Side-chain changes in a minibinder against rice Os05g0545200

A tryptophan, large and aromatic, sits almost at the end of the target chain, the Os05g0545200 protein of Oryza (the sequence may cover only one domain). The starting design, a 79-residue minibinder, lay against this residue and paired one of its strands with a nearby target strand. All structures and binding effects described here were predicted by computation, and none was measured.

Target sequence: MTPDDNALITLKKGSKLIKYSRKGKPKIREFRLSSDENTLVWYSHNKEKCLRLSSVSKVIPGQRTAVFRRFLRPEKDYLSFSLIYKNGQRSLDLVKYKFFVLVFINWG

Starting binder: MSEKEKTYFMIGLRKMKGAKKDEYLLIVGKKKPGEKYPEEFLIKLISKELAEEVRKLQKLPEEERQKAGKELAEWIESQ

Predicted starting complex, target first:
Amino acid sequence: MTPDDNALITLKKGSKLIKYSRKGKPKIREFRLSSDENTLVWYSHNKEKCLRLSSVSKVIPGQRTAVFRRFLRPEKDYLSFSLIYKNGQRSLDLVKYKFFVLVFINWG
Amino acid sequence: MSEKEKTYFMIGLRKMKGAKKDEYLLIVGKKKPGEKYPEEFLIKLISKELAEEVRKLQKLPEEERQKAGKELAEWIESQ
């Protein structure tokens, strides 16, 4: 079993990531892919949140967004990444594994 | 190349699952020499037809693939 297969399976069933936000402390949230694997889903304040992967324009490894800069943890930089969406106006800022853990990519 | 330091490009595809039509995410990673991981990944939703052309680009020899990756990155950024 390759690491890519394991990462997709783990995320589809749910994986706990630290989510940074524009206010408050970073919090652990469970993230999963929808059954069609096109939407990232998590819960916050008893509400279902989602982000369509097709709406993401960029992934930035490291703690490089304004949201991360509120509470930098340099030792976690290599486990951090941001999904940029809404024409670059919003970010989803997460700590755990690099992009491939979140989405399986067939590289050339 | 006239530039002293080159950006390297990685070309990736991910099939989007769904009932309506076959769509793919095109992902282009940008990396500098000596860096441990890419600086960023650019993402664009593309048709199956365009994805088939991208697969041909993924099979090119390294030098040609780098030129293709750069052109794809520029195309994504121009959208």

Each mutant was made from, and compared with, the best design so far, called the parent.

1. F41M was predicted to impair binding. On the binder's third strand, F41 had formed a backbone hydrogen bond with target V59 and packed against V59, P61 and W107. The mutant could not be placed with confidence. A flexible methionine probably filled this hydrophobic patch less well than a flat ring.

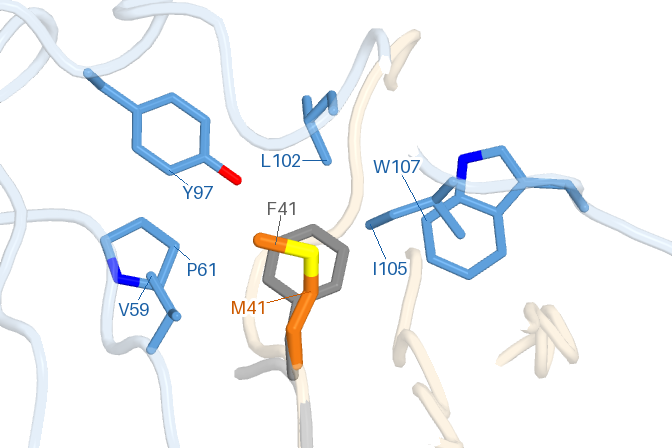
F41M near target V59, P61 and W107, with the old side chain gray, the new one orange and target residues blue. Here and below, any dashes link polar atoms that lie close in one sampled model; the text goes by what most predictions agree on, which may be fewer bonds.

2. With M16F/Y37D, computed binding went down sharply. In the binder's loops, M16 had rested on target N38, while Y37 had packed on target P61 and hydrogen-bonded to D77. No reliable pose emerged. Aspartate may have repelled D77, although the two changes were not tested apart.

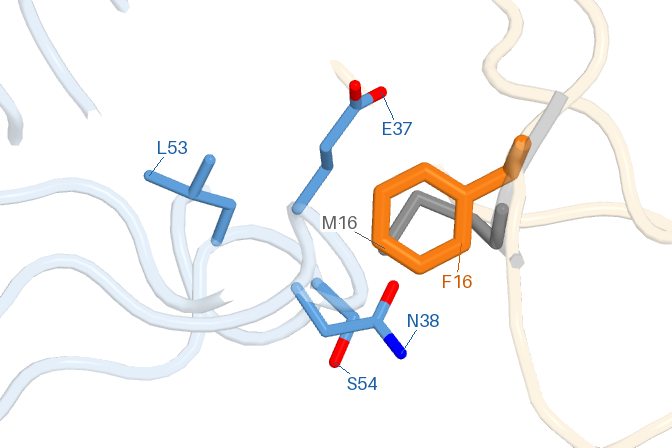
M16F near target E37, N38, L53 and S54.

3. R14K/Y37R was predicted to improve binding. On the binder's first strand, R14 had hydrogen-bonded to the backbone of target E37 and packed on V103; K14 lay against F104 instead. Binder R37 kept the contact with target P61 and formed a salt bridge with D77. That charge pairing plausibly helped, but neither change can be credited alone. This mutant became the parent.

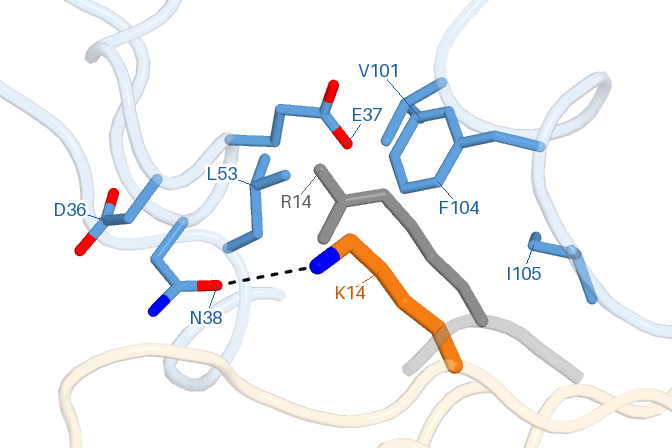
R14K near target E37, N38, F104 and I105.

4. Predicted binding was much weaker with M10K. Binder M10, on the first strand, had packed against target W107, and the mutant had no dependable pose. A charged side chain may have been poorly tolerated in these nonpolar surroundings.

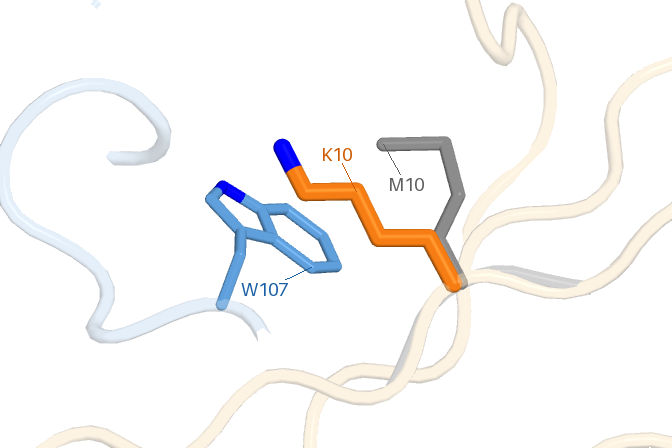
M10K, laid onto the parent's pose, beside target W107.

5. G29Y ranked far worse. Binder G29, on the second strand, had only grazed target W107. The mutant's placement was uncertain, perhaps because there was no room for a ring where glycine had no side chain.

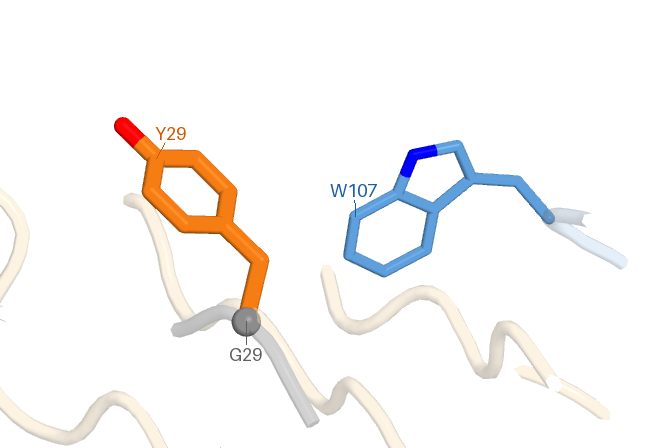
G29Y, laid onto the parent's pose, beside target W107.

6. I11R/I43K greatly reduced predicted binding. Binder I11, on the first strand, had shared a backbone hydrogen bond with target G108. Binder I43, on the third, had made a similar bond with target S57 and packed on V56 and S57. No convincing complex was found. Both changes put a charge in place of a hydrophobic strand residue, and either could have been responsible.

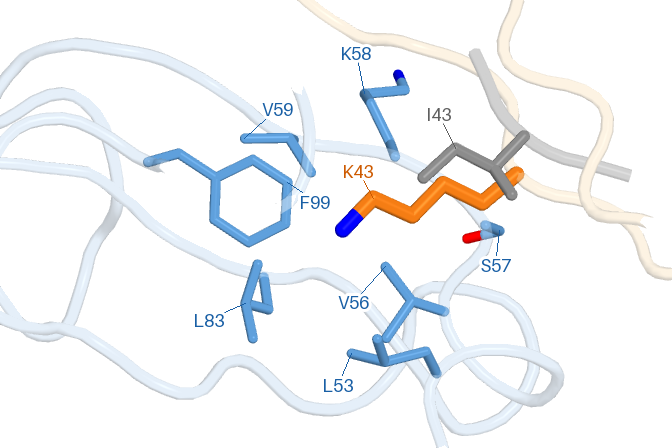
I43K, laid onto the parent's pose, near target V56, S57, K58 and V59.

7. For K17L/R37I, predicted binding fell steeply. The backbone of binder loop residue K17 had hydrogen-bonded to target N38, and binder R37 had engaged target P61 and D77. The mutant lacked a reliable pose. Isoleucine could not form the salt bridge, but the share due to each change was unclear.

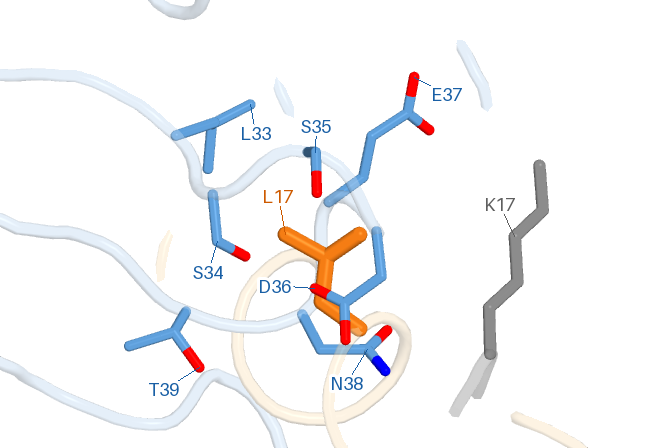
K17L, laid onto the parent's pose, near target D36, E37 and N38.

8. R37I alone also ranked far worse. Binder I37 still packed on target P61, and binder K14 gained a contact with target I105, but the salt bridge to D77 was gone. Packing alone apparently could not replace a polar partner for this aspartate.

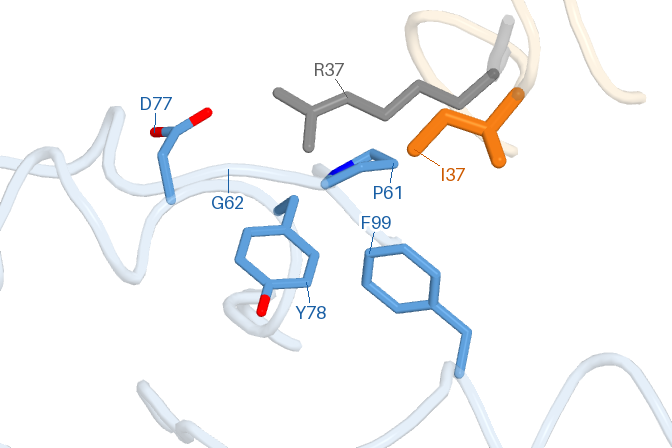
R37I near target P61, D77 and Y78.

9. F41Y left predicted binding essentially unchanged. Like F41 in the parent, binder Y41 made the backbone bond to target V59 and packed on V59, P61, L102 and W107. Binder K14 also gained a hydrogen bond to the backbone of target E37. The added hydroxyl seemed tolerated but offered no clear advantage, so F41 was retained.

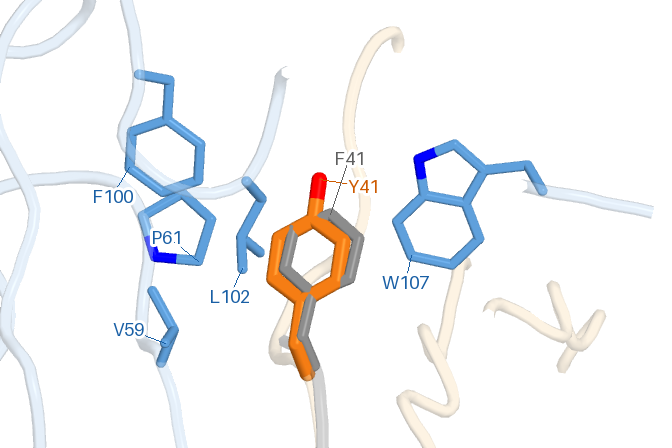
F41Y near target V59, P61, L102 and W107.

10. I43A was predicted to impair binding severely. Binder I43 had covered target V56 and S57, and the shortened mutant could not be positioned reliably. Alanine can still make a backbone bond to S57, so the loss probably reflected its smaller packing surface or its weaker preference for strands.

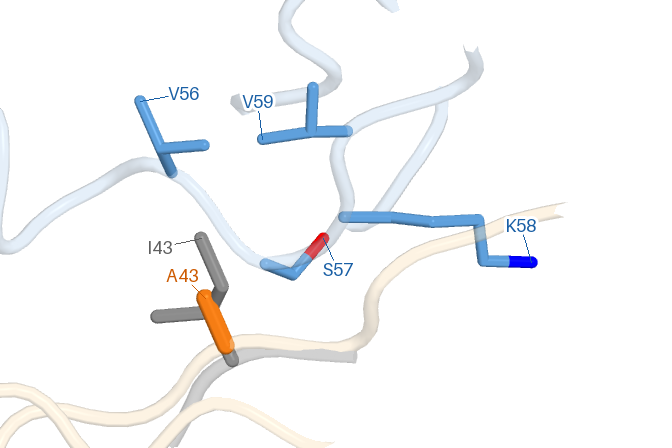
I43A near target V56, S57, K58 and V59.

11. Computed binding went far down with G29I. Isoleucine replaced the binder glycine at the edge of target W107, and the pose became uncertain. Since aromatic and branched side chains had both fared poorly here, crowding at the interface or within the binder was a likely cause.

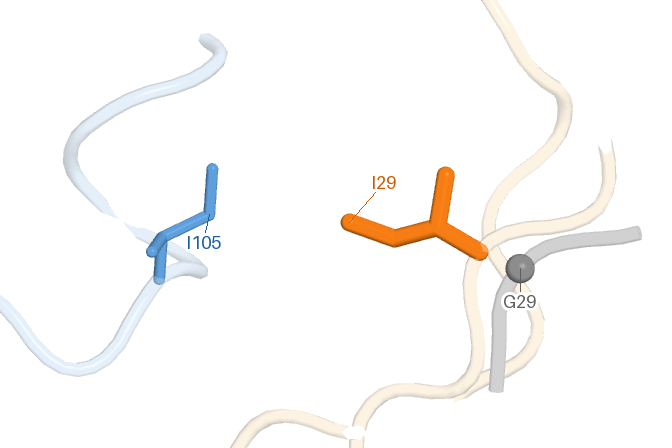
G29I near target I105.

12. L25V made predicted binding much weaker. On the binder's second strand, L25 had packed on target L53 and S54, whereas V25 reached only S54. Leucine's extra carbon apparently mattered because it extended the side chain to a hydrophobic partner.

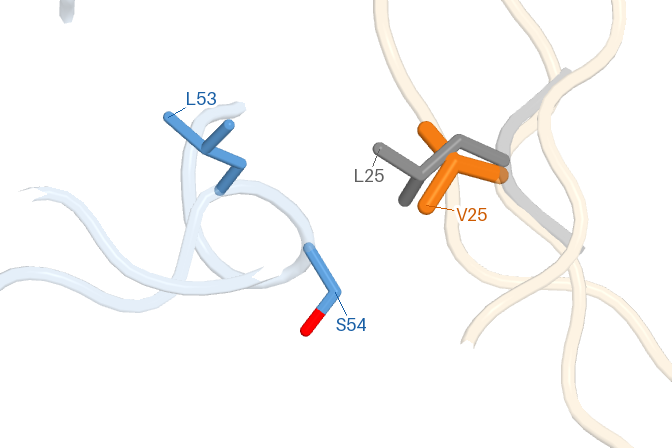
L25V beside target L53 and S54.

13. F41M/Q58E ranked far worse. Binder M41 kept its backbone bond to target V59 and its packing on V59 and W107, but lost P61 and L102. On the binder's first helix, Q58 had hydrogen-bonded to the backbone of target N106 and touched G108; E58 made no lasting contact. Elsewhere, binder I11 and L13 lost their backbone bonds to target G108 and N106, and binder E40 stopped packing on target K58, while binder P38 gained contact with W107. F41M had already been unfavorable in the starting design, but the effect of Q58E alone was unknown.

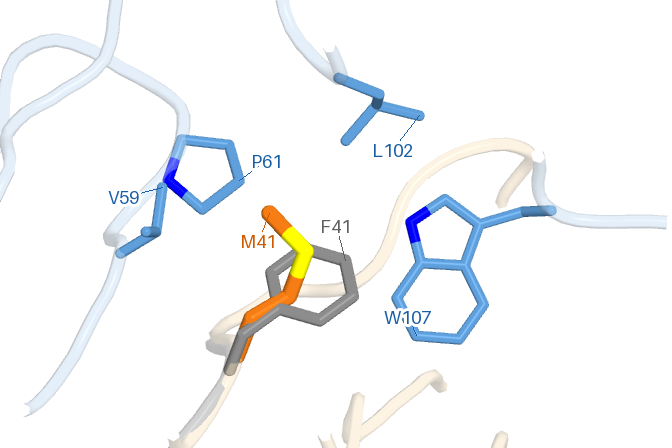
F41M near target V59, P61, L102 and W107.

14. Predicted binding was reduced by K17H/F41L. The backbone hydrogen bond at binder position 17 moved from target N38 to E37. Binder L41 held on to target V59 and W107 but, like methionine, missed P61 and L102. Binder L25 also lost contact with target S54. The pattern suggested that an aliphatic residue covered less of the patch, though K17H may have contributed.

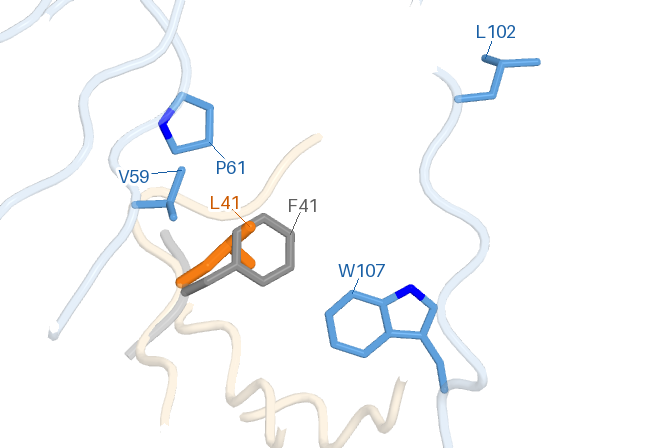
F41L near target V59, P61, L102 and W107.

15. F41G caused a large drop in computed binding. It removed the binder ring that had spanned target V59, P61, L102 and W107, and no trustworthy pose remained. Glycine probably left the patch uncovered and may also have loosened the strand.

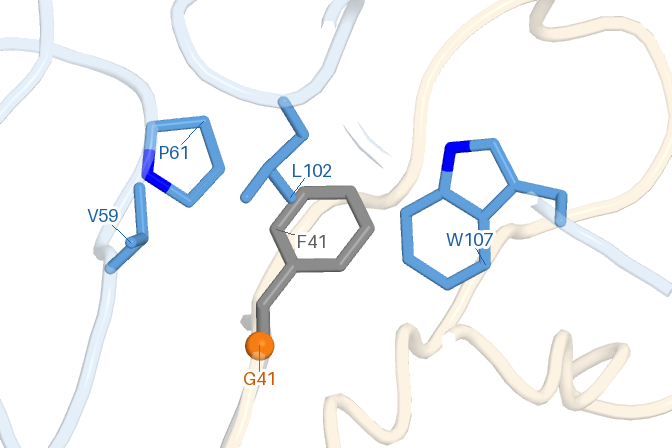
F41G near target V59, P61, L102 and W107.

16. With F41N/R65S, predicted binding was far weaker. R65, on the binder's second helix, had only brushed target G108, whereas F41 had been well packed. The complex could not be modelled with confidence. A small polar amide on the hydrophobic patch was the likelier cause, although it was not isolated.

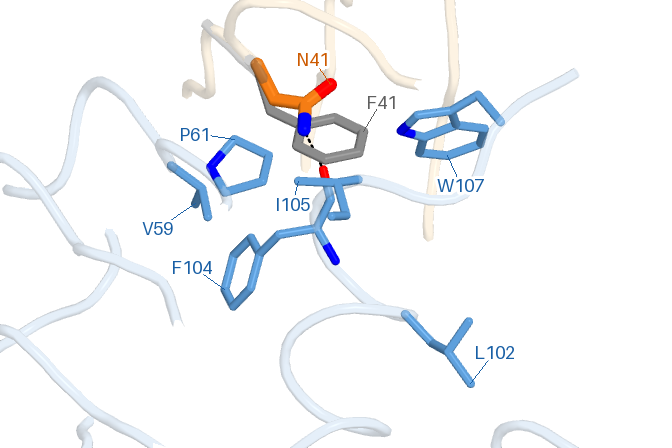
F41N near target V59, P61, L102 and W107.

17. F41W was predicted to impair binding greatly. It kept an aromatic residue on the binder's third strand, yet gave no well-defined pose. The fused rings were probably the wrong size or shape for the space by target V59 and P61 that had accepted phenylalanine and tyrosine.

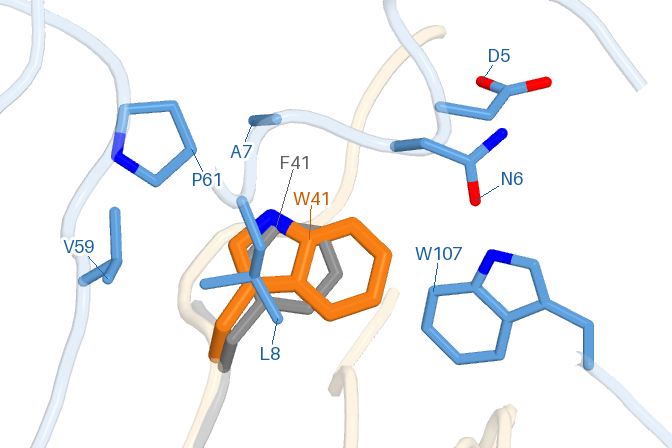
F41W near target V59, P61 and W107.

18. M10I was predicted to improve binding greatly. Binder M10 had packed on target W107, but I10 made no persistent target contact, and the pose shifted. Binder I11 and L13 gave up their backbone bonds to target G108 and N106. Binder I11 now packed on target I105, binder I27 moved from I105 to F104, and binder F41 reached target F100. Isoleucine favors strands and may have promoted this hydrophobic packing indirectly, but its own contacts did not explain the gain. The change was carried forward.

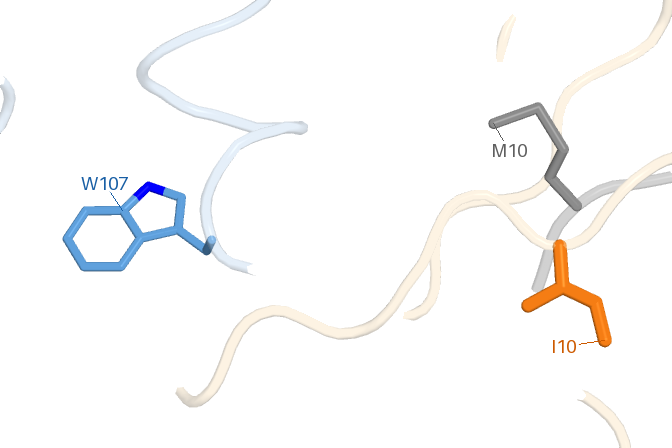
M10I with target W107.

The best design overall was M10I/R14K/Y37R. It had a confidently modelled interface and far stronger predicted binding than the starting design.

Final binder: MSEKEKTYFIIGLKKMKGAKKDEYLLIVGKKKPGEKRPEEFLIKLISKELAEEVRKLQKLPEEERQKAGKELAEWIESQ

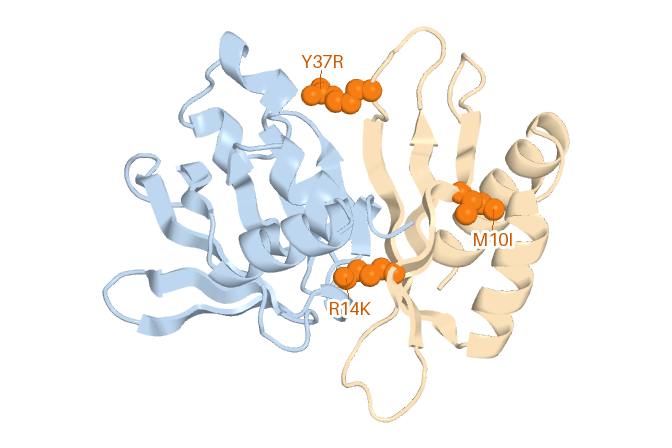
The final complex, with the target pale blue, the binder pale orange and the side chains that differ from the start as orange spheres.

Against this target, the predictions favored a binder strand paired with target S57 and V59 and backed by closely fitted hydrophobic side chains. Binder position 41 called for a single aromatic ring, phenylalanine or tyrosine; in the final design F41 covered target V59, P61, F100 and I105. Isoleucine suited binder position 43, against target V56, S57 and F104, and leucine suited position 25, where it reached target L53. Binder I11 and I27 added packing on target I105 and F104, and binder K14 lay against W107.

Around this core, the predictions favored arginine at binder position 37, paired with target D77. Binder K17 and E40 also formed salt bridges, with target E37 and K58, though their individual value was not established. Away from direct packing, isoleucine was preferred at binder position 10 and glycine at 29. The changes to avoid were shortening binder residues 25 or 43, removing or doubling the ring at 41, adding bulk at 29, placing lysine at 10, and leaving target D77 without a polar partner.